# Reading a nanobody interface, edit by edit

A tryptophan lies on a strand near the end of our target, an RNA 2',3'-cyclic phosphodiesterase from Caulobacterales. Nearby runs a helix bearing both greasy and charged side chains. What should a nanobody offer such a surface? Every structure and binding outcome here is computed, not measured.

The target: MSLFPELDVPPSDRLFFGIFPPSPVAEAIAGRARDLKGGLGLSGAPLTPDRFHVTLHHIGDYAGLPRGIVAQALEAGEAASSAAPFEATFDQAASFNNRGNNPFVLQGGEGLAELHAFQKALGLAMAHAGLGKQVARQFNPHVTLLYDRALAPETPTAPVSWTVSEFVLIHSLLGQTRHVVLGRWPLKG

The starting nanobody: QVQLVESGGGLVQAGDSLTLSCAASGRTSSIDVSGWFRQHPGKEREFVASIMKLFGLTYYADSVKGRFTISRDDVKNMVYLQMNSLKPEDTAVYYCAAAPIYSVRRSAEDYDYWGQGTQVTVSS

Modelled complex:
């Protein structure tokens, strides 16, 4: 028996910063996912609209949320909320190779320049709050549409855009299909 | 709907202590953060303290750190502000506030529900 039983359990708690498309845009993404699935012959079921999001920083996976990390993340979110709203545009779909459980995602190019800038600003706020080790080293913004055994080629698609006017801190319960919002910040400018 | 009612205000001498209480009623399970603000005559409300349901995290304005303590009792749906070492500068109407989403910052616009206020007067 472990002297520290909480350290022996597998991580069940994921903490991340993200953005979620507004409901009308999430519905448009769902339609796009169905069209792309059909056109590319993919078998995976599209995610439900409420699951579409872009992860900005994956902070960590834990056995129970650590109080200190959560407090630091909340301070970072508050600091980064002074940024102005911006546009995000996704205009390409592609698969990421993950050994037969492959995410099929929306990606973008120049239309994500401000999203990249915001993610970097949030990373700086995280470092100032004591989360420097948790800042994402690389950022490849994407919206996962479905998972599939097959890989699809990079495929241009009609643009999907929205104004990013808020971001969130999410507690994701691994092994469950549930996200809990721990913090929500409107972008004030 | 959430309703907030403050109590415990009054007239005290500089150096005294006072405890303010905030009773919440209605859909209180939706409250994730509670706070205290104060308003001097002719000025905007200013942040005093807040407490989150999550881990009981607390935040204080610099002017009250070390003197004031915010706490909560979830069974009674109460939030308290213990004010020690009171100064004449603490004289204000104190308002209880609550919101259904987390905010760690000191902005009145982040709060959805407000009480009517309770007067605290600290004489020299």
């Amino acid at each position: 028996m472990s002297l520290f039983p909480e350290l022996d359990v597998p991580p069940s708690d994921r903490l991340f910063f993200g953005i979620f498309p507004p409901s009308p845009v999430a519905e448009a993404i769902a339609g796009r996912a169905r069209d792309l699935k059909g056109g590319l012959g993919l078998s995976g079921a599209p995610l439900t609209p409420d699951r579409f999001h872009v992860t900005l920083h994956h902070i960590g996976d834990y056995a129970g949320l650590p109080r200190g990390i959560v407090a630091q993340a909340l301070e970072a979110g508050e600091a980064a909320s002074s940024a102005a709203p911006f546009e995000a545009t996704f205009d390409q779909a592609a698969s990421f190779n993950n050994r037969g459980n492959n995410p099929f995602v929306l990606q973008g190019g120049e239309g994500l320049a401000e999203l990249h800038a915001f993610q970097k600003a949030l990373g700086l706020a995280m470092a100032h709050a004591g989360l420097g080790k948790q800042v994402a080293r690389q950022f490849n913004p994407h919206v996962t549409l479905l998972y599939d055994r097959a890989l699809a080629p990079e495929t241009p698609t009609a643009p999907v855009s929205w104004t990013v006017s808020e971001f969130v801190l999410i507690h994701s319960l691994l092994g469950q299909t549930r996200h809990v919002v721990l913090g929500r910040w409107p972008l004030k400018g | 709907q959430v309703q907030l009612v403050e109590s415990g205000g009054g007239l005290v001498q500089a150096g005294d202590s006072l405890t303010l209480s905030c009773a919440a009623s209605g859909r209180t399970s939706s409250i994730d953060v509670s706070g205290w603000f104060r308003q001097h005559p002719g000025k905007e409300r200013e942040f005093v303290a807040s407490i989150m349901k999550l881990f009981g995290l607390t935040y204080y304005a610099d002017s009250v750190k070390g003197r004031f303590t915010i706490s909560r009792d979830d069974v009674k749906n109460m939030v308290y502000l213990q004010m020690n070492s009171l100064k004449p500068e603490d004289t204000a109407v104190y308002y209880c506030a609550a919101a259904p989403i987390y905010s760690v910052r000191r902005s009145a616009e982040d709060y959805d529900y407000w009480g009517q206020g309770t007067q605290v007067t600290v004489s020299s």

Numbering runs sequentially along each chain, without an antibody scheme. Edits are always in the binder, and the partners they touch belong to the target. Each trial faces the incumbent, the best design so far.

## Trial 1

If the binder carried Leu57 to Trp and Ile101 to Trp, would predicted binding strengthen? No, it would weaken greatly. Leu57, in CDR2, rests against the target's helical Arg67 and Ala71, while Ile101, in CDR3, grazes Arg184. Bulky indoles may not fit, but the variant has no reliable pose to inspect.

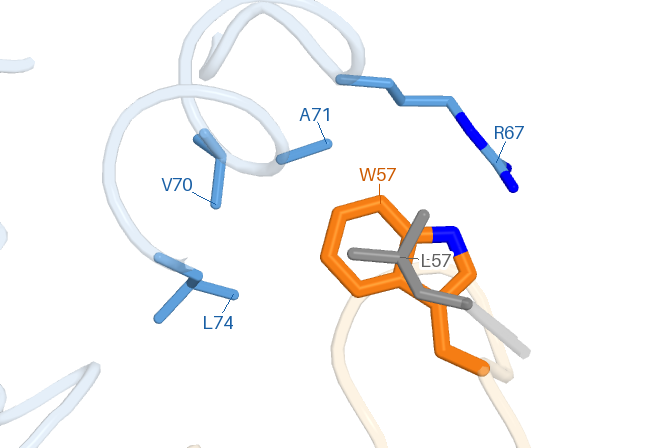
Leu57 to Trp near target Arg67 and Ala71, with the old side chain gray, the new orange and target residues blue. Only one of the repeated predictions is pictured each time, with dashes for its possible hydrogen bonds; the text follows the consensus of the predictions, so the two can differ.

## Trial 2

Say we engineer Phe55 to Tyr and Ser107 to Ala: gain, loss or no change? A large predicted loss. Phe55, in CDR2, nestles against target Leu65, Arg67 and Val70; Ser107, in CDR3, only brushes Lys188. A hydroxyl might be unwelcome in that greasy patch, though the new placement is uncertain.

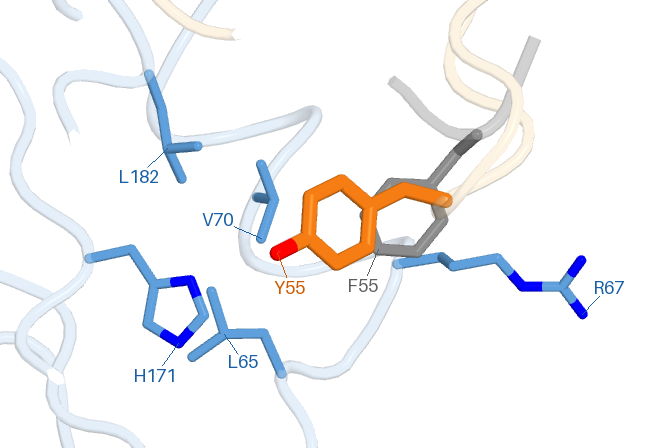
Phe55 to Tyr beside target Leu65, Arg67 and Val70.

## Trial 3

Would Phe55 to Gln with Tyr102 to Gln be preferred over the incumbent? No, the incumbent is predicted to bind far better. Both rings cover hydrophobic surface, with CDR3's Tyr102 lying on target Leu182. Polar amides are probably poor substitutes, and no convincing pose emerges.

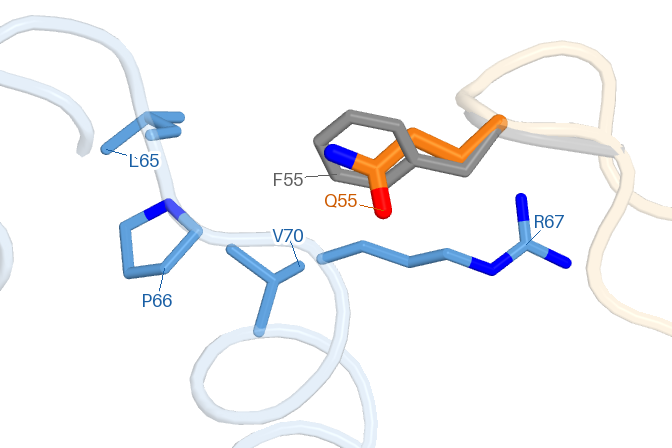
Phe55 to Gln, laid onto the earlier pose, near target Leu65, Arg67 and Val70.

## Trial 4

How would you characterise Met52 to Glu with Asp110 to Val? Strongly unfavourable: predicted binding suffers. CDR2's Met52 touches target Leu74, whereas CDR3's Asp110 has no steady partner. Pressing a carboxylate against leucine could be costly, but without a dependable pose this remains inference.

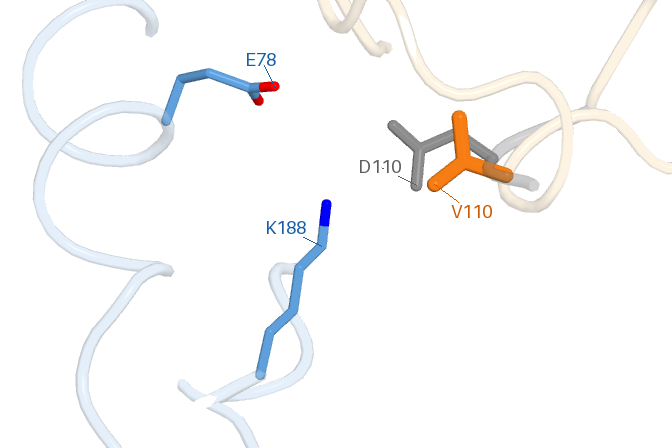
Asp110 to Val, laid onto the earlier pose, with target Glu78 and Lys188.

## Trial 5

True or false: Phe55 to Leu with Val104 to Leu favours binding? False; predicted binding falls sharply. Phe55 gives up its ring, and CDR3's Val104, which meets target Leu74 and Glu78, grows longer. The complex is no longer modelled with confidence, so keeping side chains hydrophobic appears insufficient.

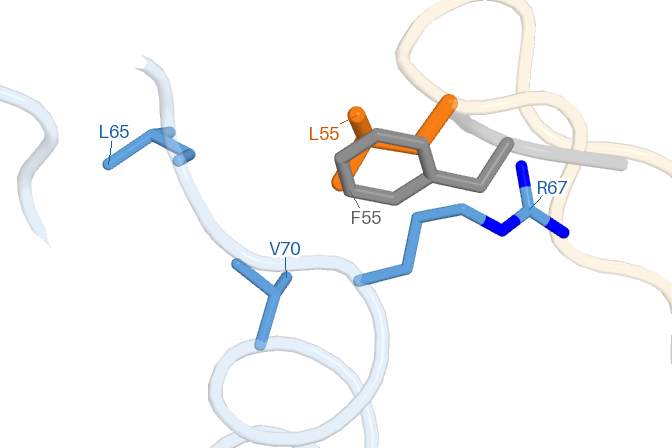
Phe55 to Leu among target Leu65, Arg67 and Val70.

## Trial 6

Will the target be bound less tightly after Gly56 to Ser and Val104 to Arg? No, far more tightly, by prediction. CDR2's position 56 skims target Arg67 before and after. Arg104 leaves Leu74, keeps Glu78, and hydrogen-bonds to Ser81 and the backbones of Ser81 and Pro186. These bonds may outweigh its closeness to the like-charged Lys188. Binder Ile101 also settles onto the target strand at Val181 and Gly183. This becomes the incumbent.

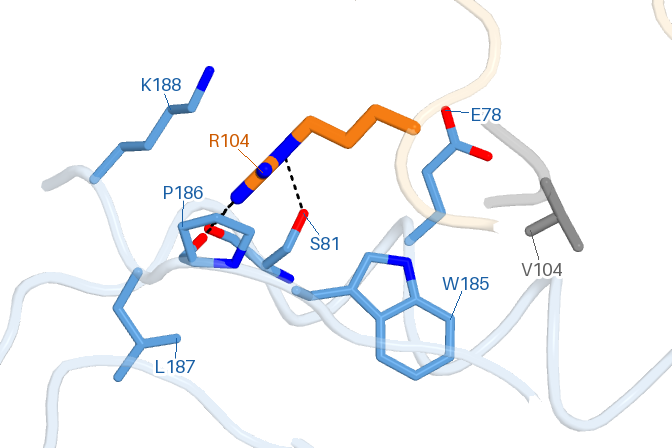
Val104 to Arg near target Glu78, Ser81, Pro186 and Lys188, with the old binder laid onto the new pose.

## Trial 7

With Leu54 to Arg and Pro100 to Val, would binding get stronger? Yes, it is predicted to. In CDR2, Arg54 keeps leucine's contact with target Leu182 and adds a hydrogen bond to the backbone of Val181, plausibly because arginine pairs a greasy stem with a polar tip. CDR3's position 100 has no lasting contact either way. Binder Ser56 gains a backbone hydrogen bond to Arg67, and Phe55 reaches Leu182. Both edits carry forward.

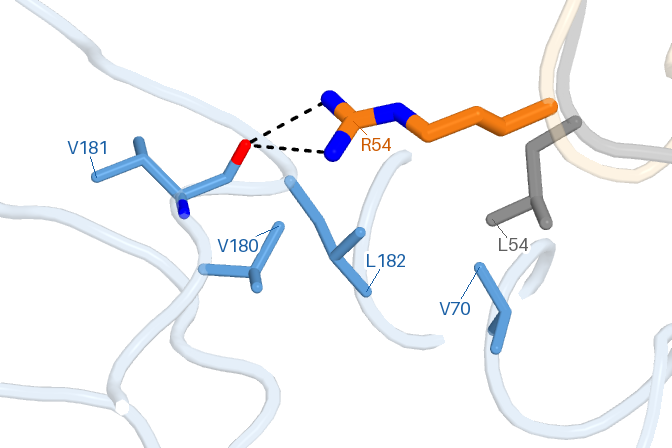
Leu54 to Arg beside target Val181 and Leu182.

## Trial 8

Suppose we make Arg104 to Asn and Ser107 to Asp: gain or loss? A predicted gain. Asn104 gives up arginine's packing and its bond to target Pro186, but still hydrogen-bonds to Ser81 and removes a positive charge from beside Lys188. Position 107, previously without a steady partner, now forms a salt bridge with that lysine. Trading repulsion for attraction is the likely benefit, and the pair joins the incumbent.

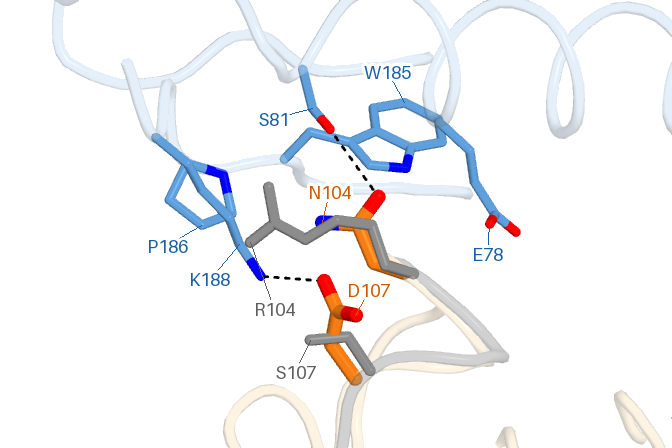
Arg104 to Asn and Ser107 to Asp near target Ser81 and Lys188.

## Trial 9

Is Phe55 to Val with Ser103 to Trp preferable to the incumbent? No, the incumbent is far ahead in predicted binding. Valine offers less surface to Phe55's patch. CDR3's Ser103 hydrogen-bonds to the backbone of target Arg184, in a space that may be too tight for tryptophan. The variant finds no trustworthy pose.

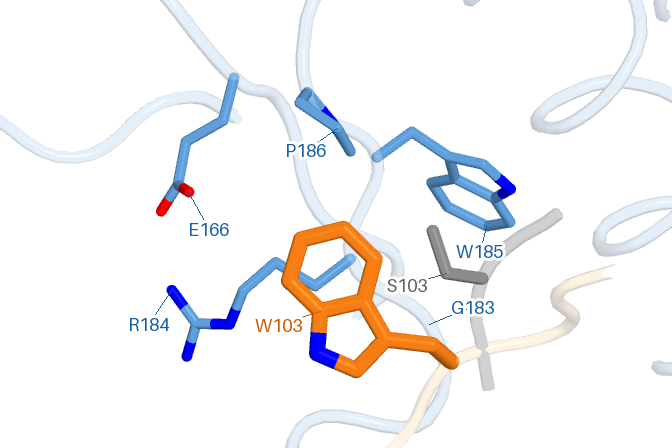
Ser103 to Trp beside target Arg184 and Trp185.

## Trial 10

What is the effect of Leu57 to Phe with Asn104 to Leu? Very unfavourable, the prediction says, and the binder's position becomes uncertain. A ring may crowd target Arg67 and Ala71, as suspected for tryptophan, while leucine's side chain cannot reproduce Asn104's hydrogen bond to Ser81.

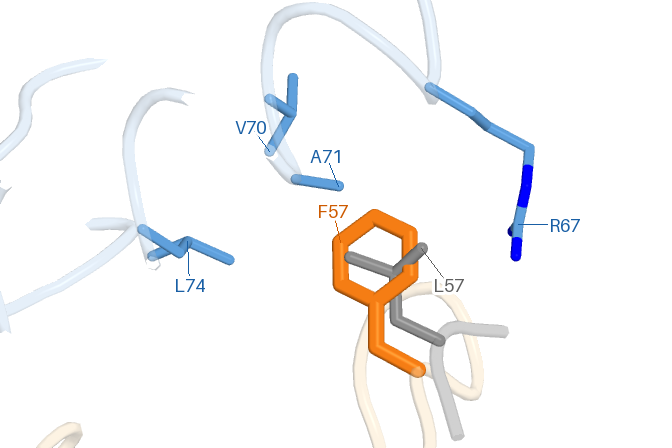
Leu57 to Phe near target Arg67 and Ala71.

## Trial 11

True or false: Tyr102 to Phe with Glu109 to Trp helps binding? False; it is predicted to hurt badly. In the incumbent, Tyr102 lies against target Leu74, Glu78 and Trp185 and hydrogen-bonds to Glu78, while CDR3's Glu109 forms a salt bridge with Lys188. The edits remove the hydroxyl and the charge, and no credible pose remains.

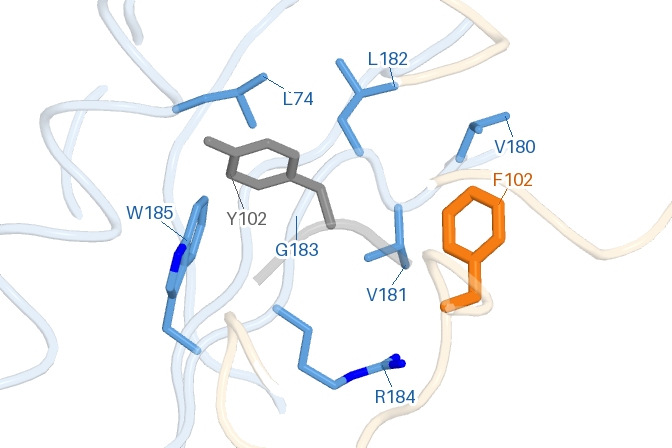
Tyr102 to Phe, laid onto the earlier pose, near target Leu74, Arg184 and Trp185.

## Trial 12

Does the grip loosen after Tyr102 to Phe and Ser103 to Ala? Yes, the predicted grip is far looser. Phe102 still touches target Leu74 and Trp185 but loses Glu78. Ala103 loses the hydrogen bond to Arg184's backbone. The binder's main-chain bonds to Arg184 and Trp185 survive, which suggests that one or both missing hydroxyls matter.

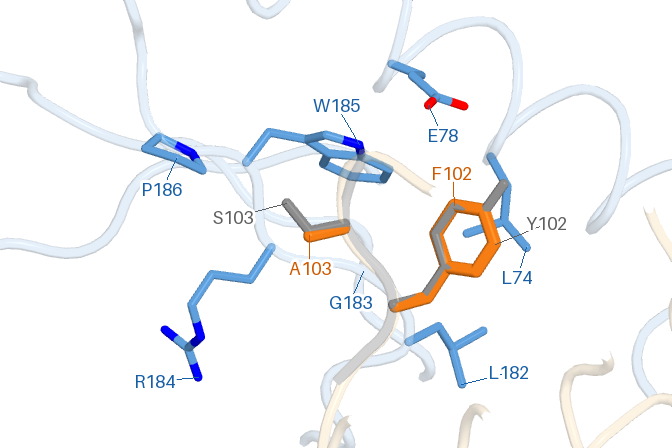
Tyr102 to Phe and Ser103 to Ala near target Glu78, Arg184 and Trp185.

## Trial 13

If the binder carried Arg54 to Trp and Arg106 to Tyr, would binding strengthen? No, it is expected to weaken considerably. CDR3's Arg106 hardly reaches target Glu78, but Arg54 bonds to Val181's backbone, something a rigid indole may be unable to do. No pose is secure enough to check.

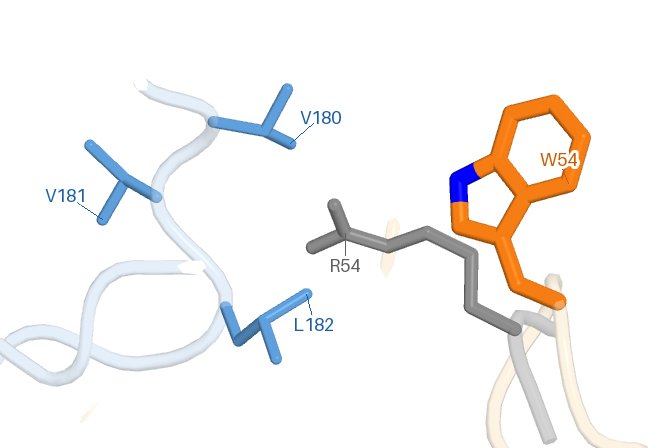
Arg54 to Trp, laid onto the earlier pose, beside target Val181 and Leu182.

## Trial 14

Say we swap isomers, Leu57 to Ile and Ile101 to Leu: gain, loss or no change? A large predicted loss. Ile57 keeps target Arg67 and Ala71 and adds Val70; Leu101 touches Val181, Gly183 and Arg184, just as isoleucine does. The contacts do not explain this result.

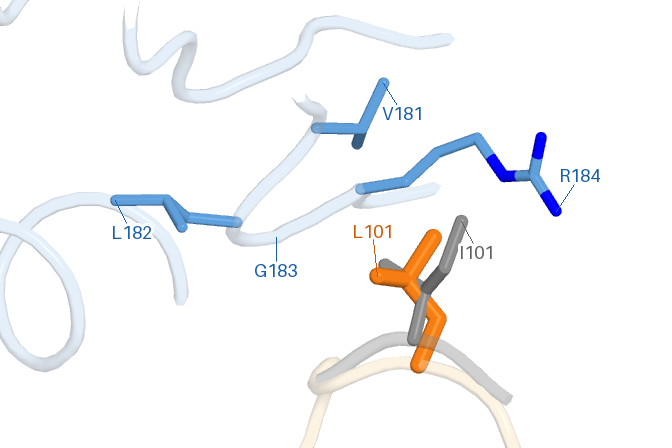
Ile101 to Leu against target Val181, Gly183 and Arg184.

## Trial 15

Would Phe55 to Ile with Asn104 to His be preferred? No, the incumbent is predicted to bind much better. Ile55 loses target Leu65 and the backbone hydrogen bond to Arg67. His104 keeps the Ser81 bond and adds packing on Glu78 and Trp185, yet binder Arg54 loses its bond to Val181, and Glu109 its bridge to Lys188. Either edit could be disturbing the wider fit.

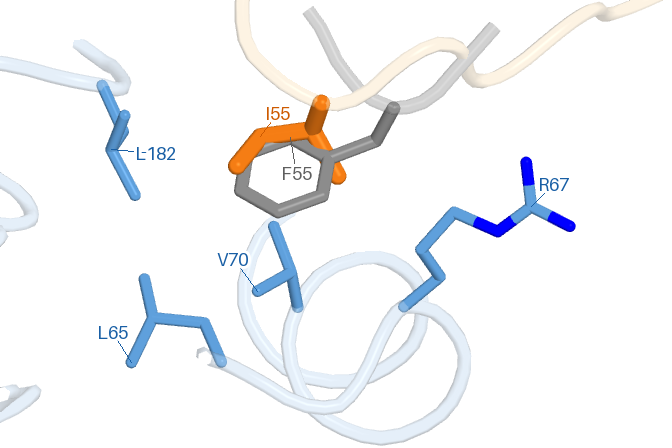
Phe55 to Ile among target Leu65, Arg67, Val70 and Leu182.

## What does this target want?

The best design comes from trial 8, with a confidently modelled interface and predicted binding far better than the start. It carries Arg54, Ser56, Val100, Asn104 and Asp107.

Its sequence: QVQLVESGGGLVQAGDSLTLSCAASGRTSSIDVSGWFRQHPGKEREFVASIMKRFSLTYYADSVKGRFTISRDDVKNMVYLQMNSLKPEDTAVYYCAAAVIYSNRRDAEDYDYWGQGTQVTVSS

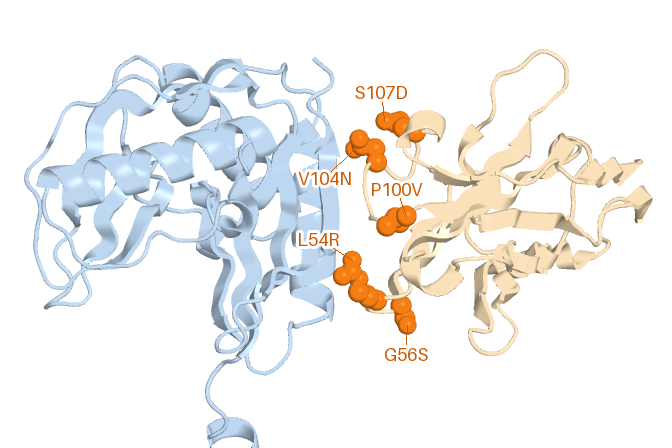
The final complex, target pale blue and binder pale orange, with side chains that differ from the start as orange spheres.

Because edits came in pairs, single-position preferences are inferences. In CDR2, the predictions favour hydrophobic Met52, Phe55 and Leu57 against the target's helix and neighbouring Leu65, with Arg54 reaching the backbone of Val181. In CDR3, they favour Ile101 along the target strand, and hydroxyl-bearing Tyr102 and Ser103 bonding to Glu78 and Arg184's backbone. Position 104 seems to suit a compact, neutral partner for target Ser81.

Charges complete the modelled fit: binder Arg105 pairs with target Glu75 and Glu78, while binder Asp107, Glu109 and Asp110 gather around Lys188. The predictions argue against replacing Phe55, introducing bulky rings, or stripping those hydroxyls and acids, and they warn that even a swap between leucine and isoleucine may be costly.